# Designing a minibinder for ADP-ribose pyrophosphatase

The target, ADP-ribose pyrophosphatase from Eubacteriaceae: MKFFEKTIASKEIYNGRILNLKVDEVELPDGGTSFRELVDHKQGVGILPVRSNRIIFVRQFRKAIEKVILEIPAGLVEVGEDPKEAAVRELQEEIGLKPLDLHFLGEMWPSPGFTNEVTTLFMASQFVIEPRKQDDDEFIEIVEMPIRTVRALYLKGKFSDAKTACVLGRFFSLM

The starting binder, 64 residues long: MKIKFTLEELKKIDDALIDILEILFDALQGDLDPEDFKEIQKLFNKLFKAEDKLEEMMDRKEEE

Predicted complex (target, then binder):
């Protein structure tokens, strides 16, 4: 079966700072048509910071789910940056540490059913203290936990943030 | 006085500590004022040390 869905028409619904929403009319494999609600989204990075047998998490409010959660440091890739540059910047902004190493742990699609967002995942294990100023609208707290504790909580399904669960799964598989 | 535990007893104690750590982890994902946040982190650190000790003891028992 041919799976490709040719775009017949595209209507932009909303153009925002970090995402654009559109609705595409597409041709189906059987010659019929349908509509796809699609979000074009900026690329992101997520970084698993490991030091002194501990993992560093950030605690912040996520408006989309109306909850405070613990997740790995993360952020968007800015204009003129590559993912490695964004990863260094985000660690400096969120946990005040500049990584001396970045180990690529793959890419992921957070929700390919409606968005083309890609998150590039890294691990870092060596740091110097070199903070950068956070954005004025970001409020973040730091929580460090031993790797063994994180693994126990991970196996209990306690990490619901996709990039956090993904990078932890890859990290624990390499141990 | 030295108290000896079997491996099975150590696993039960460790399971209880992990359950407590899970409860504190869930609490960190709620609205907390700064003082409560600090107190929860202090409890985490004490429990991390206890859990590390239990794991070390269990590892020695499994090698026997």
């Amino acid at each position: 079966m041919k799976f490709f869905e040719k775009t017949i028409a595209s209507k932009e619904i909303y153009n925002g700072r970090i995402l654009n929403l559109k609705v595409d009319e597409v041709e189906l494999p059987d010659g019929g048509t349908s509509f796809r609600e699609l979000v074009d989204h900026k690329q992101g990075v997520g970084i698993l910071p490991v030091r002194s047998n501990r993992i560093i998490f950030v605690r912040q409010f996520r408006k989309a789910i109306e909850k405070v959660i613990l997740e790995i440091p993360a952020g968007l890739v800015e204009v003129g940056e590559d993912p490695k540059e964004a990863a260094v910047r985000e660690l400096q902004e969120e946990i005040g540490l500049k990584p001396l190493d970045l180990h690529f742990l793959g890419e992921m699609w957070p929700s390919p059913g409606f968005t083309n967002e890609v998150t590039t995942l890294f691990m870092a294990s060596q740091f110097v203290i070199e903070p950068r100023k956070q954005d004025d609208d970001e409020f973040i707290e730091i929580v460090e936990m031993p790797i063994r504790t994180v693994r126990a909580l991970y196996l209990k399904g306690k990490f619901s943030d996709a990039k956090t669960a993904c990078v932890l799964g890859r990290f624990f598989s390499l141990m | 006085m030295k108290i000896k535990f079997t491996l099975e007893e150590l696993k039960k104690i460790d399971d209880a500590l992990i359950d407590i750590l899970e409860i504190l982890f869930d609490a960190l994902q709620g609205d907390l004022d700064p003082e409560d946040f600090k107190e929860i982190q202090k409890l985490f650190n004490k429990l991390f040390k206890a859990e590390d000790k239990l794991e070390e003891m269990m590892d020695r028992k499994e090698e026997e």

Two binder helices and their connecting loop cover the site. The target presents a hydrophobic surface including Leu70, Val143, Met145, Leu153 and Phe159, along with positively charged Arg59, Arg148, Lys156 and Lys158. All structures and binding changes here are computed predictions, not observations. Each design is made from, and compared with, the best so far, called the template.

## 1. Glu22Met

What follows from Glu22Met in helix 1?

The design is predicted to bind worse. Glu22 rests against target Leu153 and forms salt bridges with Lys156 and Lys158. With methionine, the binder cannot be placed reliably, plausibly because a neutral side chain cannot pair with those charges.

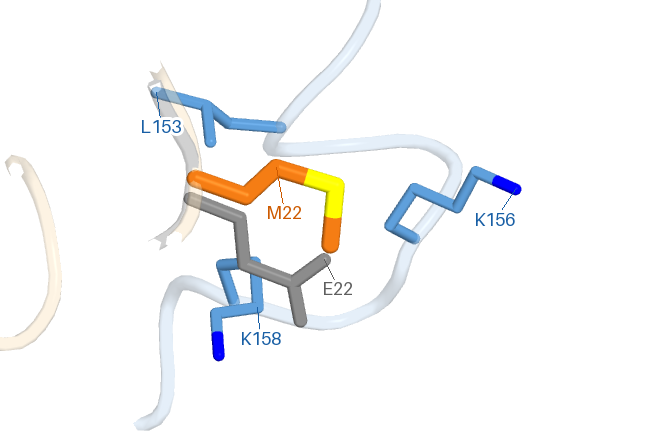
Glu22Met, with the old side chain gray, the new one orange, and target Leu153, Lys156 and Lys158 blue. Each close-up shows one of several predicted models, with close polar atoms joined by dashes; the text goes by what most predictions agree on, which may be fewer bonds.

## 2. Glu51Ile

How does Glu51Ile fare in helix 2?

Predicted binding is essentially unchanged, so the template stays. Glu51 pairs with target Arg148, whereas isoleucine finds no steady partner. Binder Leu21 gains contact with target Thr149, while binder Glu22 loses some contacts. The salt bridge at position 51 appears dispensable.

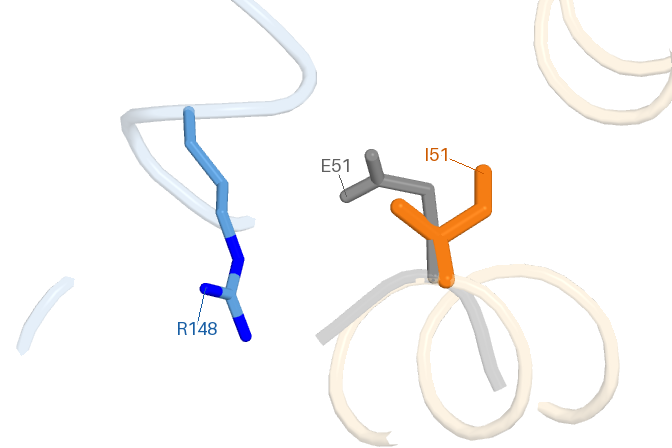
Glu51Ile beside target Arg148.

## 3. Gln29Val/Gln41Phe

What if a glutamine in each helix turns hydrophobic, through Gln29Val/Gln41Phe?

Predicted binding is greatly reduced. Gln29 and Gln41 hydrogen-bond to the target backbone at Leu70 and Ile142, respectively. Neither new side chain can do so, which may explain why no dependable complex emerges.

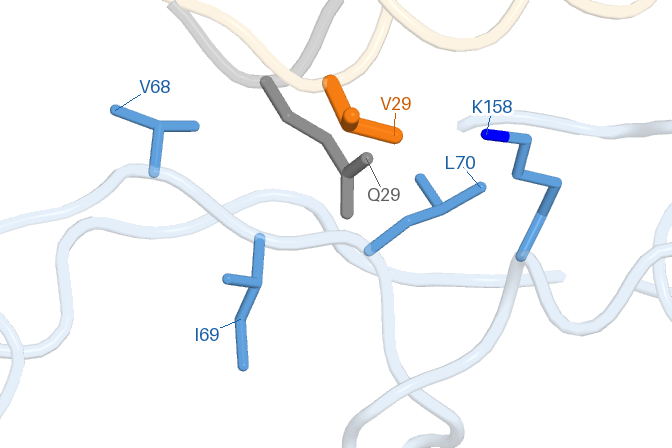
Gln29Val with target Val68, Ile69, Leu70 and Lys158.

## 4. Asp14Gly/Glu22Arg

What does Asp14Gly/Glu22Arg do in helix 1?

This design is predicted to bind far worse, and its placement is uncertain. Asp14 has no steady target contact, but glycine tends to destabilize helices. Arg22 probably repels the target lysines that Glu22 attracts. Either replacement could contribute.

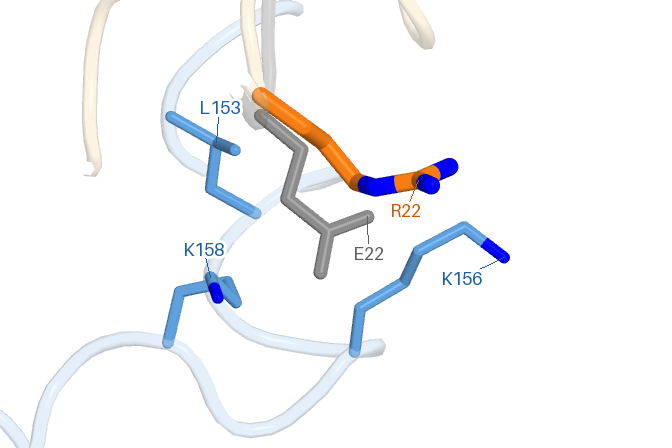
Glu22Arg with target Leu153, Lys156 and Lys158.

## 5. Asp26Phe

How does an aromatic ring serve late in helix 1, with Asp26Phe?

Predicted binding is sharply reduced. Asp26 forms a salt bridge with target Lys158, and with phenylalanine there is no trustworthy bound arrangement. This single replacement suggests that the charge pair matters.

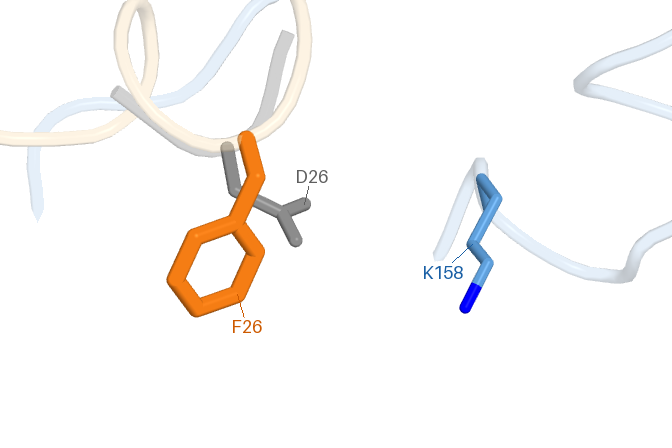
Asp26Phe beside target Lys158.

## 6. Glu51Asn

What happens with a short, neutral amide in helix 2, Glu51Asn?

Predicted binding is about the same, and the template is retained. The salt bridge to target Arg148 gives way to glancing contact with Arg148 and Thr149. Again, this acid seems to contribute little.

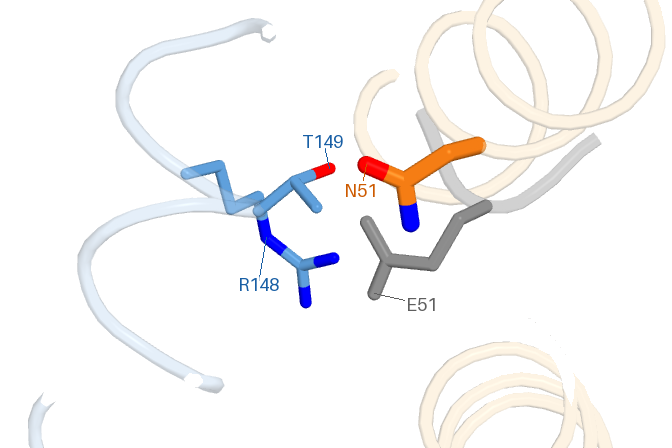
Glu51Asn with target Arg148 and Thr149.

## 7. Leu28Glu/Gln29Asn

What comes of Leu28Glu/Gln29Asn at the end of helix 1?

The design is predicted to bind much worse, with no reliable placement. In the template, Leu28 lies against target Leu70 and Gln29 bonds to that residue's backbone. A charge may suit this hydrophobic spot poorly, and the shorter amide may struggle to reach.

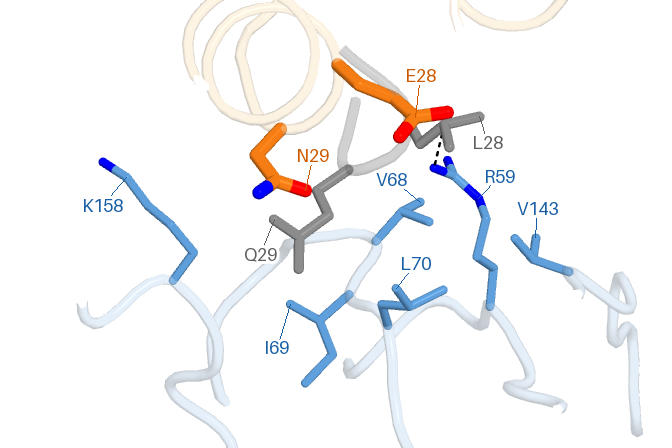
Leu28Glu/Gln29Asn with target Arg59, Val68, Ile69, Leu70, Val143 and Lys158.

## 8. Phe48Asn

What is the effect of trading a ring for an amide in helix 2, Phe48Asn?

Predicted binding is improved, making this the template. Phe48 covers target Met145, Pro146 and Thr149; asparagine keeps the Pro146 contact and hydrogen-bonds to Thr149. Binder Phe44 now meets target Val143 and Met145, and binder Asp52 pairs with target Arg54, although binder Leu28, Leu32 and Glu55 lose contacts. The smaller residue may let helix 2 settle differently.

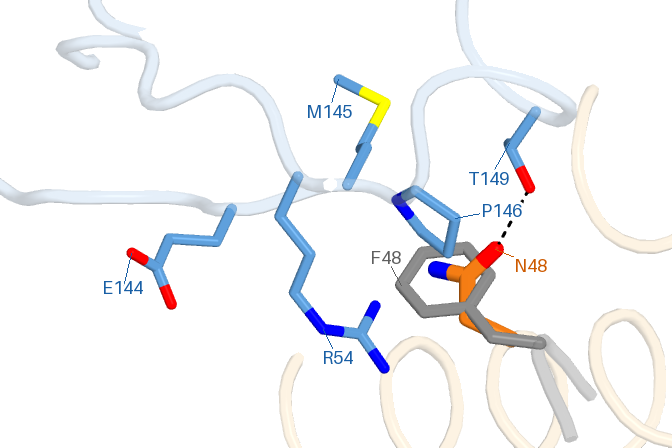
Phe48Asn with target Arg54, Glu144, Met145, Pro146 and Thr149.

## 9. Phe25Leu/Leu32Ile

How does Phe25Leu/Leu32Ile fare, keeping both the helix 1 and loop positions hydrophobic?

Predicted binding is greatly reduced, and the complex becomes uncertain. Phe25 nestles among target Leu70, Met145, Leu153, Lys158 and Phe159, while binder Leu32 only grazes target Arg59. Losing the ring is the likelier cause, though it is not tested alone.

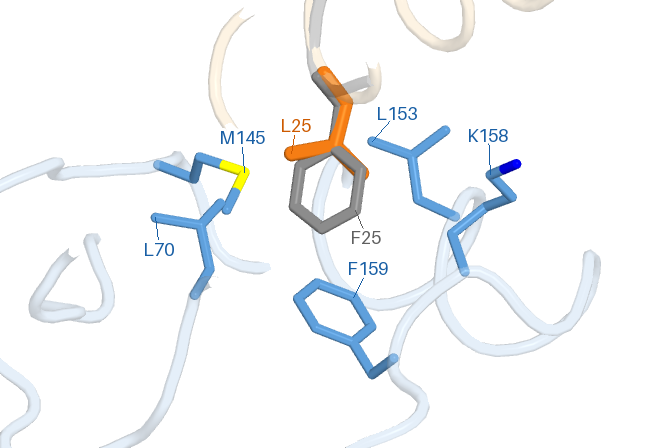
Phe25Leu with target Leu70, Met145, Leu153, Lys158 and Phe159.

## 10. Gln29Glu

What if Gln29Glu adds a charge at the end of helix 1?

The design is predicted to bind better and becomes the template. Both residues touch target Ile69 and Leu70 and hydrogen-bond to the Leu70 backbone, so the contacts do not explain the gain. Attraction to the positively charged site is one possibility.

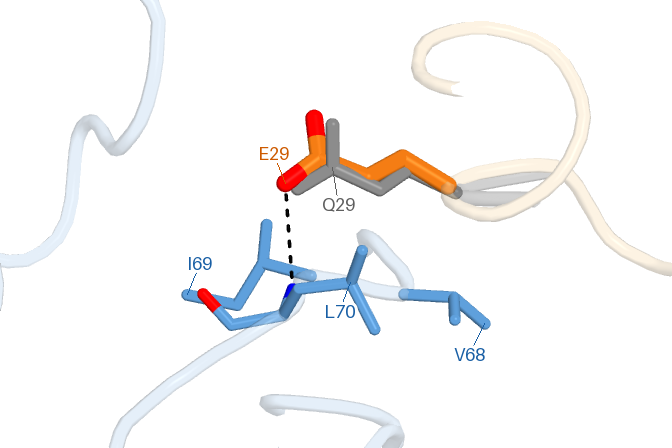
Gln29Glu with target Val68, Ile69 and Leu70.

## 11. Leu21Phe/Glu29Asp

What results when Leu21Phe/Glu29Asp enlarges one helix 1 residue and shortens another?

Predicted binding is reduced. Phe21 presses against target Pro146 and Thr149, where leucine makes only light contact with the target. Asp29 keeps the backbone bond to target Leu70 but loses the packing there. Binder Ile18 and Asp19 also lose their hold on target Lys156, perhaps because the helix shifts.

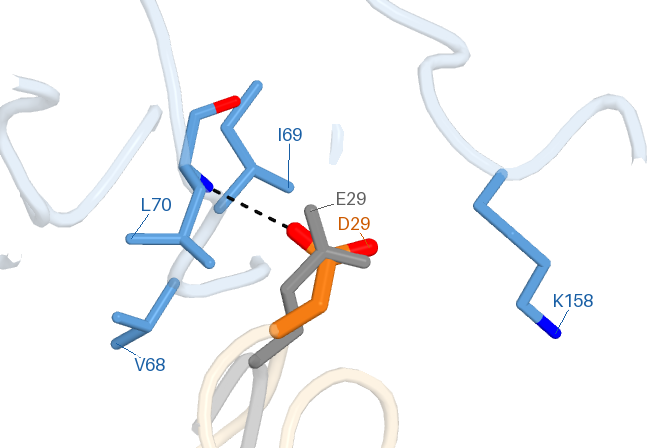
Glu29Asp with target Val68, Ile69, Leu70 and Lys158.

## 12. Asp26Tyr/Leu32Tyr

How do tyrosines in helix 1 and the loop perform, in Asp26Tyr/Leu32Tyr?

This design is predicted to bind far worse. Tyr26 touches and hydrogen-bonds to target Lys158, but the salt bridge is gone. Position 32 still only brushes target Arg59. Together with Asp26Phe, this suggests that a ring cannot substitute for the charge.

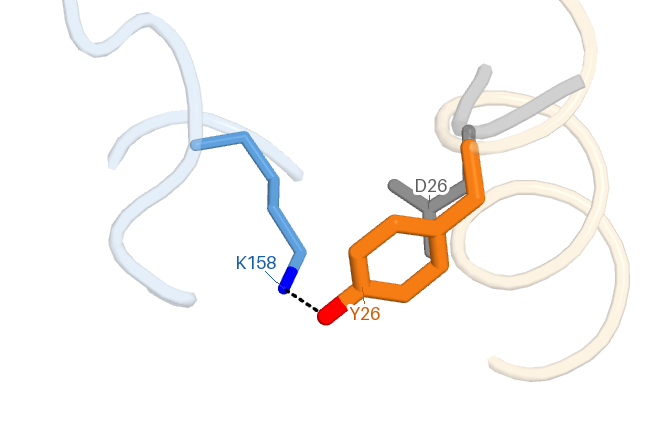
Asp26Tyr beside target Lys158.

## 13. Gln41Asn/Glu55Tyr

What does Gln41Asn/Glu55Tyr do in helix 2?

Predicted binding is improved, and both replacements enter the template. Asn41 loses glutamine's bond to the target Ile142 backbone. Tyr55 lies against target Arg148, without the salt bridge Glu55 shows in the preceding template. Aromatic rings often pair well with arginine, but these contacts do not clearly explain the gain.

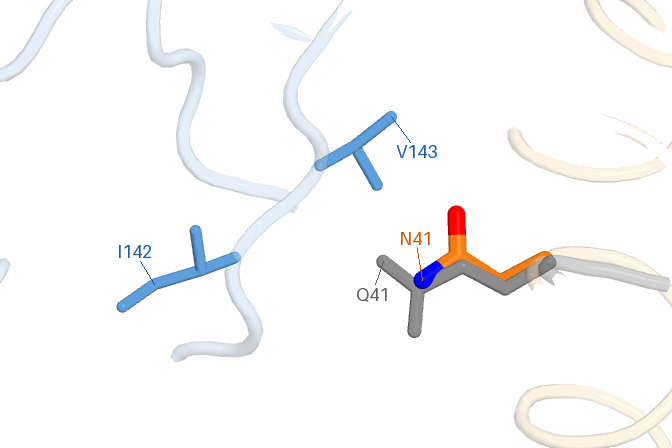
Gln41Asn with target Ile142 and Val143.

## 14. Leu21Ala/Leu28Phe

What if Leu21Ala/Leu28Phe moves bulk toward the end of helix 1?

The design is predicted to bind better and takes over as template. Ala21, like leucine, only skims target Thr149 and Leu153. Phe28 keeps its backbone bond to target Arg59 and adds packing against Arg59, Leu70 and Val143. Binder Asn48 switches its hydrogen bond from target Thr149 to the Glu144 backbone. The ring's broader coverage plausibly helps, though alanine may contribute.

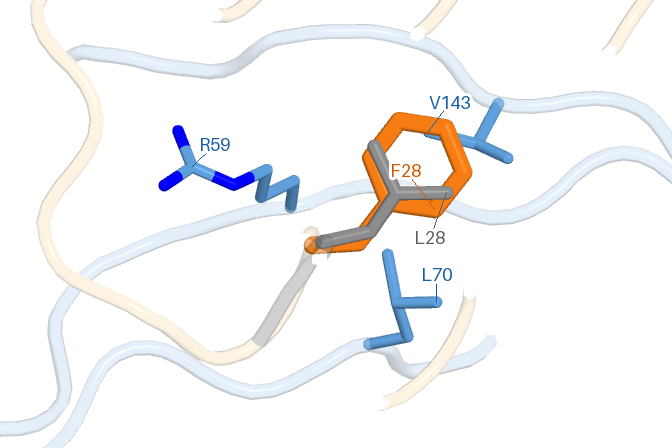
Leu28Phe with target Arg59, Leu70 and Val143.

## 15. Gly30Gln/Met58Glu

What follows from Gly30Gln/Met58Glu, in the loop and helix 2?

Predicted binding is much reduced. Position 30 keeps its backbone bond to target Arg59, and Glu58 just reaches target Arg148, whereas methionine has no steady partner. Binder Tyr55 loses the hydrogen bonds it makes to target Thr149 in the template. The loop may need glycine's flexibility, or Met58 may support the fold.

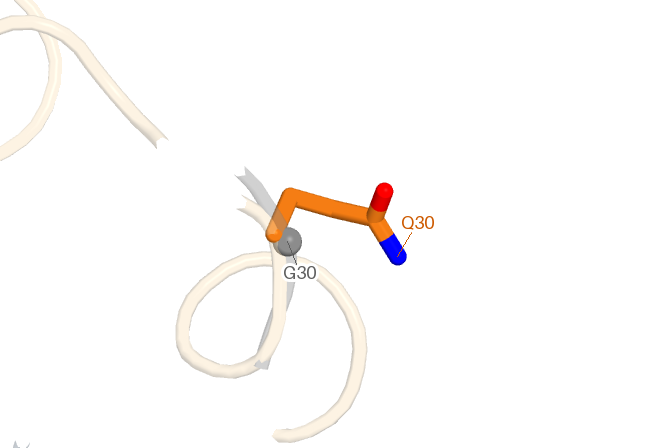
Gly30Gln, with no target residue near enough to draw.

## 16. Glu51Leu/Met58Glu

How does moving an acid along helix 2, through Glu51Leu/Met58Glu, turn out?

The design is predicted to bind far worse. Glu51 hardly meets target Thr149, while Leu51 rests on target Arg148; position 58 has no steady contact either way. Binder Ile18, Glu22 and Asn48 lose contacts. Since position 51 tolerates other replacements, suspicion falls on the recurring Met58Glu, though no design isolates it.

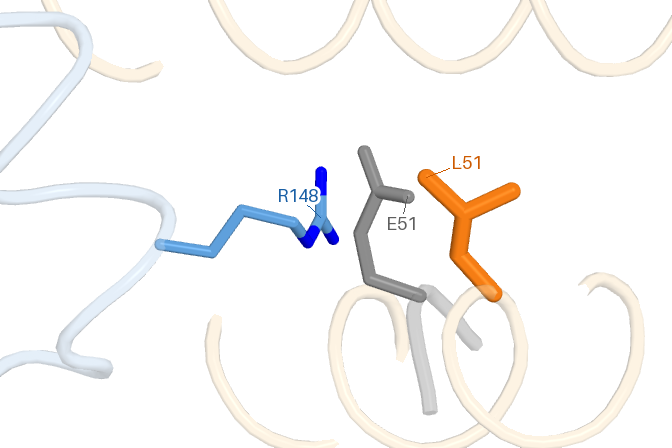
Glu51Leu beside target Arg148, with the old binder laid onto the new pose.

## 17. Phe28Leu/Lys53Asp

What happens with Phe28Leu/Lys53Asp, which restores a helix 1 leucine and reverses a helix 2 charge?

Predicted binding is reduced. Leu28 retains the backbone bond but loses the ring's packing on target Arg59, Leu70 and Val143. Neither residue at position 53 steadily touches the target, yet binder Tyr55 and Asp59 lose polar contacts. The result fits a useful role for Phe28, without excluding an effect of Asp53.

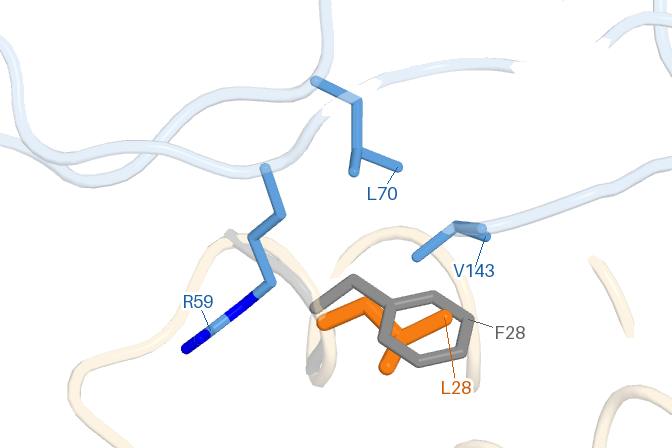
Phe28Leu with target Arg59, Leu70 and Val143.

## What this target wants

Design 14 is the best overall and is predicted to bind far better than the start, with a confidently modelled interface. It carries Leu21Ala/Leu28Phe/Gln29Glu/Gln41Asn/Phe48Asn/Glu55Tyr.

Its sequence: MKIKFTLEELKKIDDALIDIAEILFDAFEGDLDPEDFKEINKLFNKLNKAEDKLYEMMDRKEEE

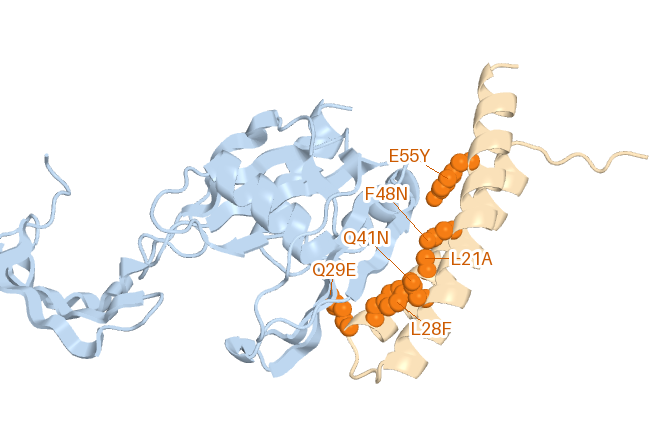
The final complex, with the target pale blue, the binder pale orange, and side chains that differ from the start as orange spheres.

The predictions favor an aromatic center bordered by acids. Binder Phe25 and Phe28, joined by Phe37 and Phe44, cover the target's hydrophobic surface around Leu70, Val143 and Met145, while binder Ile18 rests on target Ala152. Binder Asp19, Glu22 and Asp26 pair with target Lys156 and Lys158, and binder Asp52 and Asp59 with target Arg54 and Arg148.

They also favor glutamate at binder position 29 and a small amide at 48, both bonding to the target backbone. Tyrosine fits at 55, against target Arg148 and Thr149, although its benefit is not separated from that of Asn41. Position 51 appears not to need its charge.

The predictions argue against removing the acids at 22 and 26. On the less direct evidence of paired replacements, they also discourage shrinking the rings at 25 and 28, shortening residue 29, replacing Gly30 and putting an acid at 58.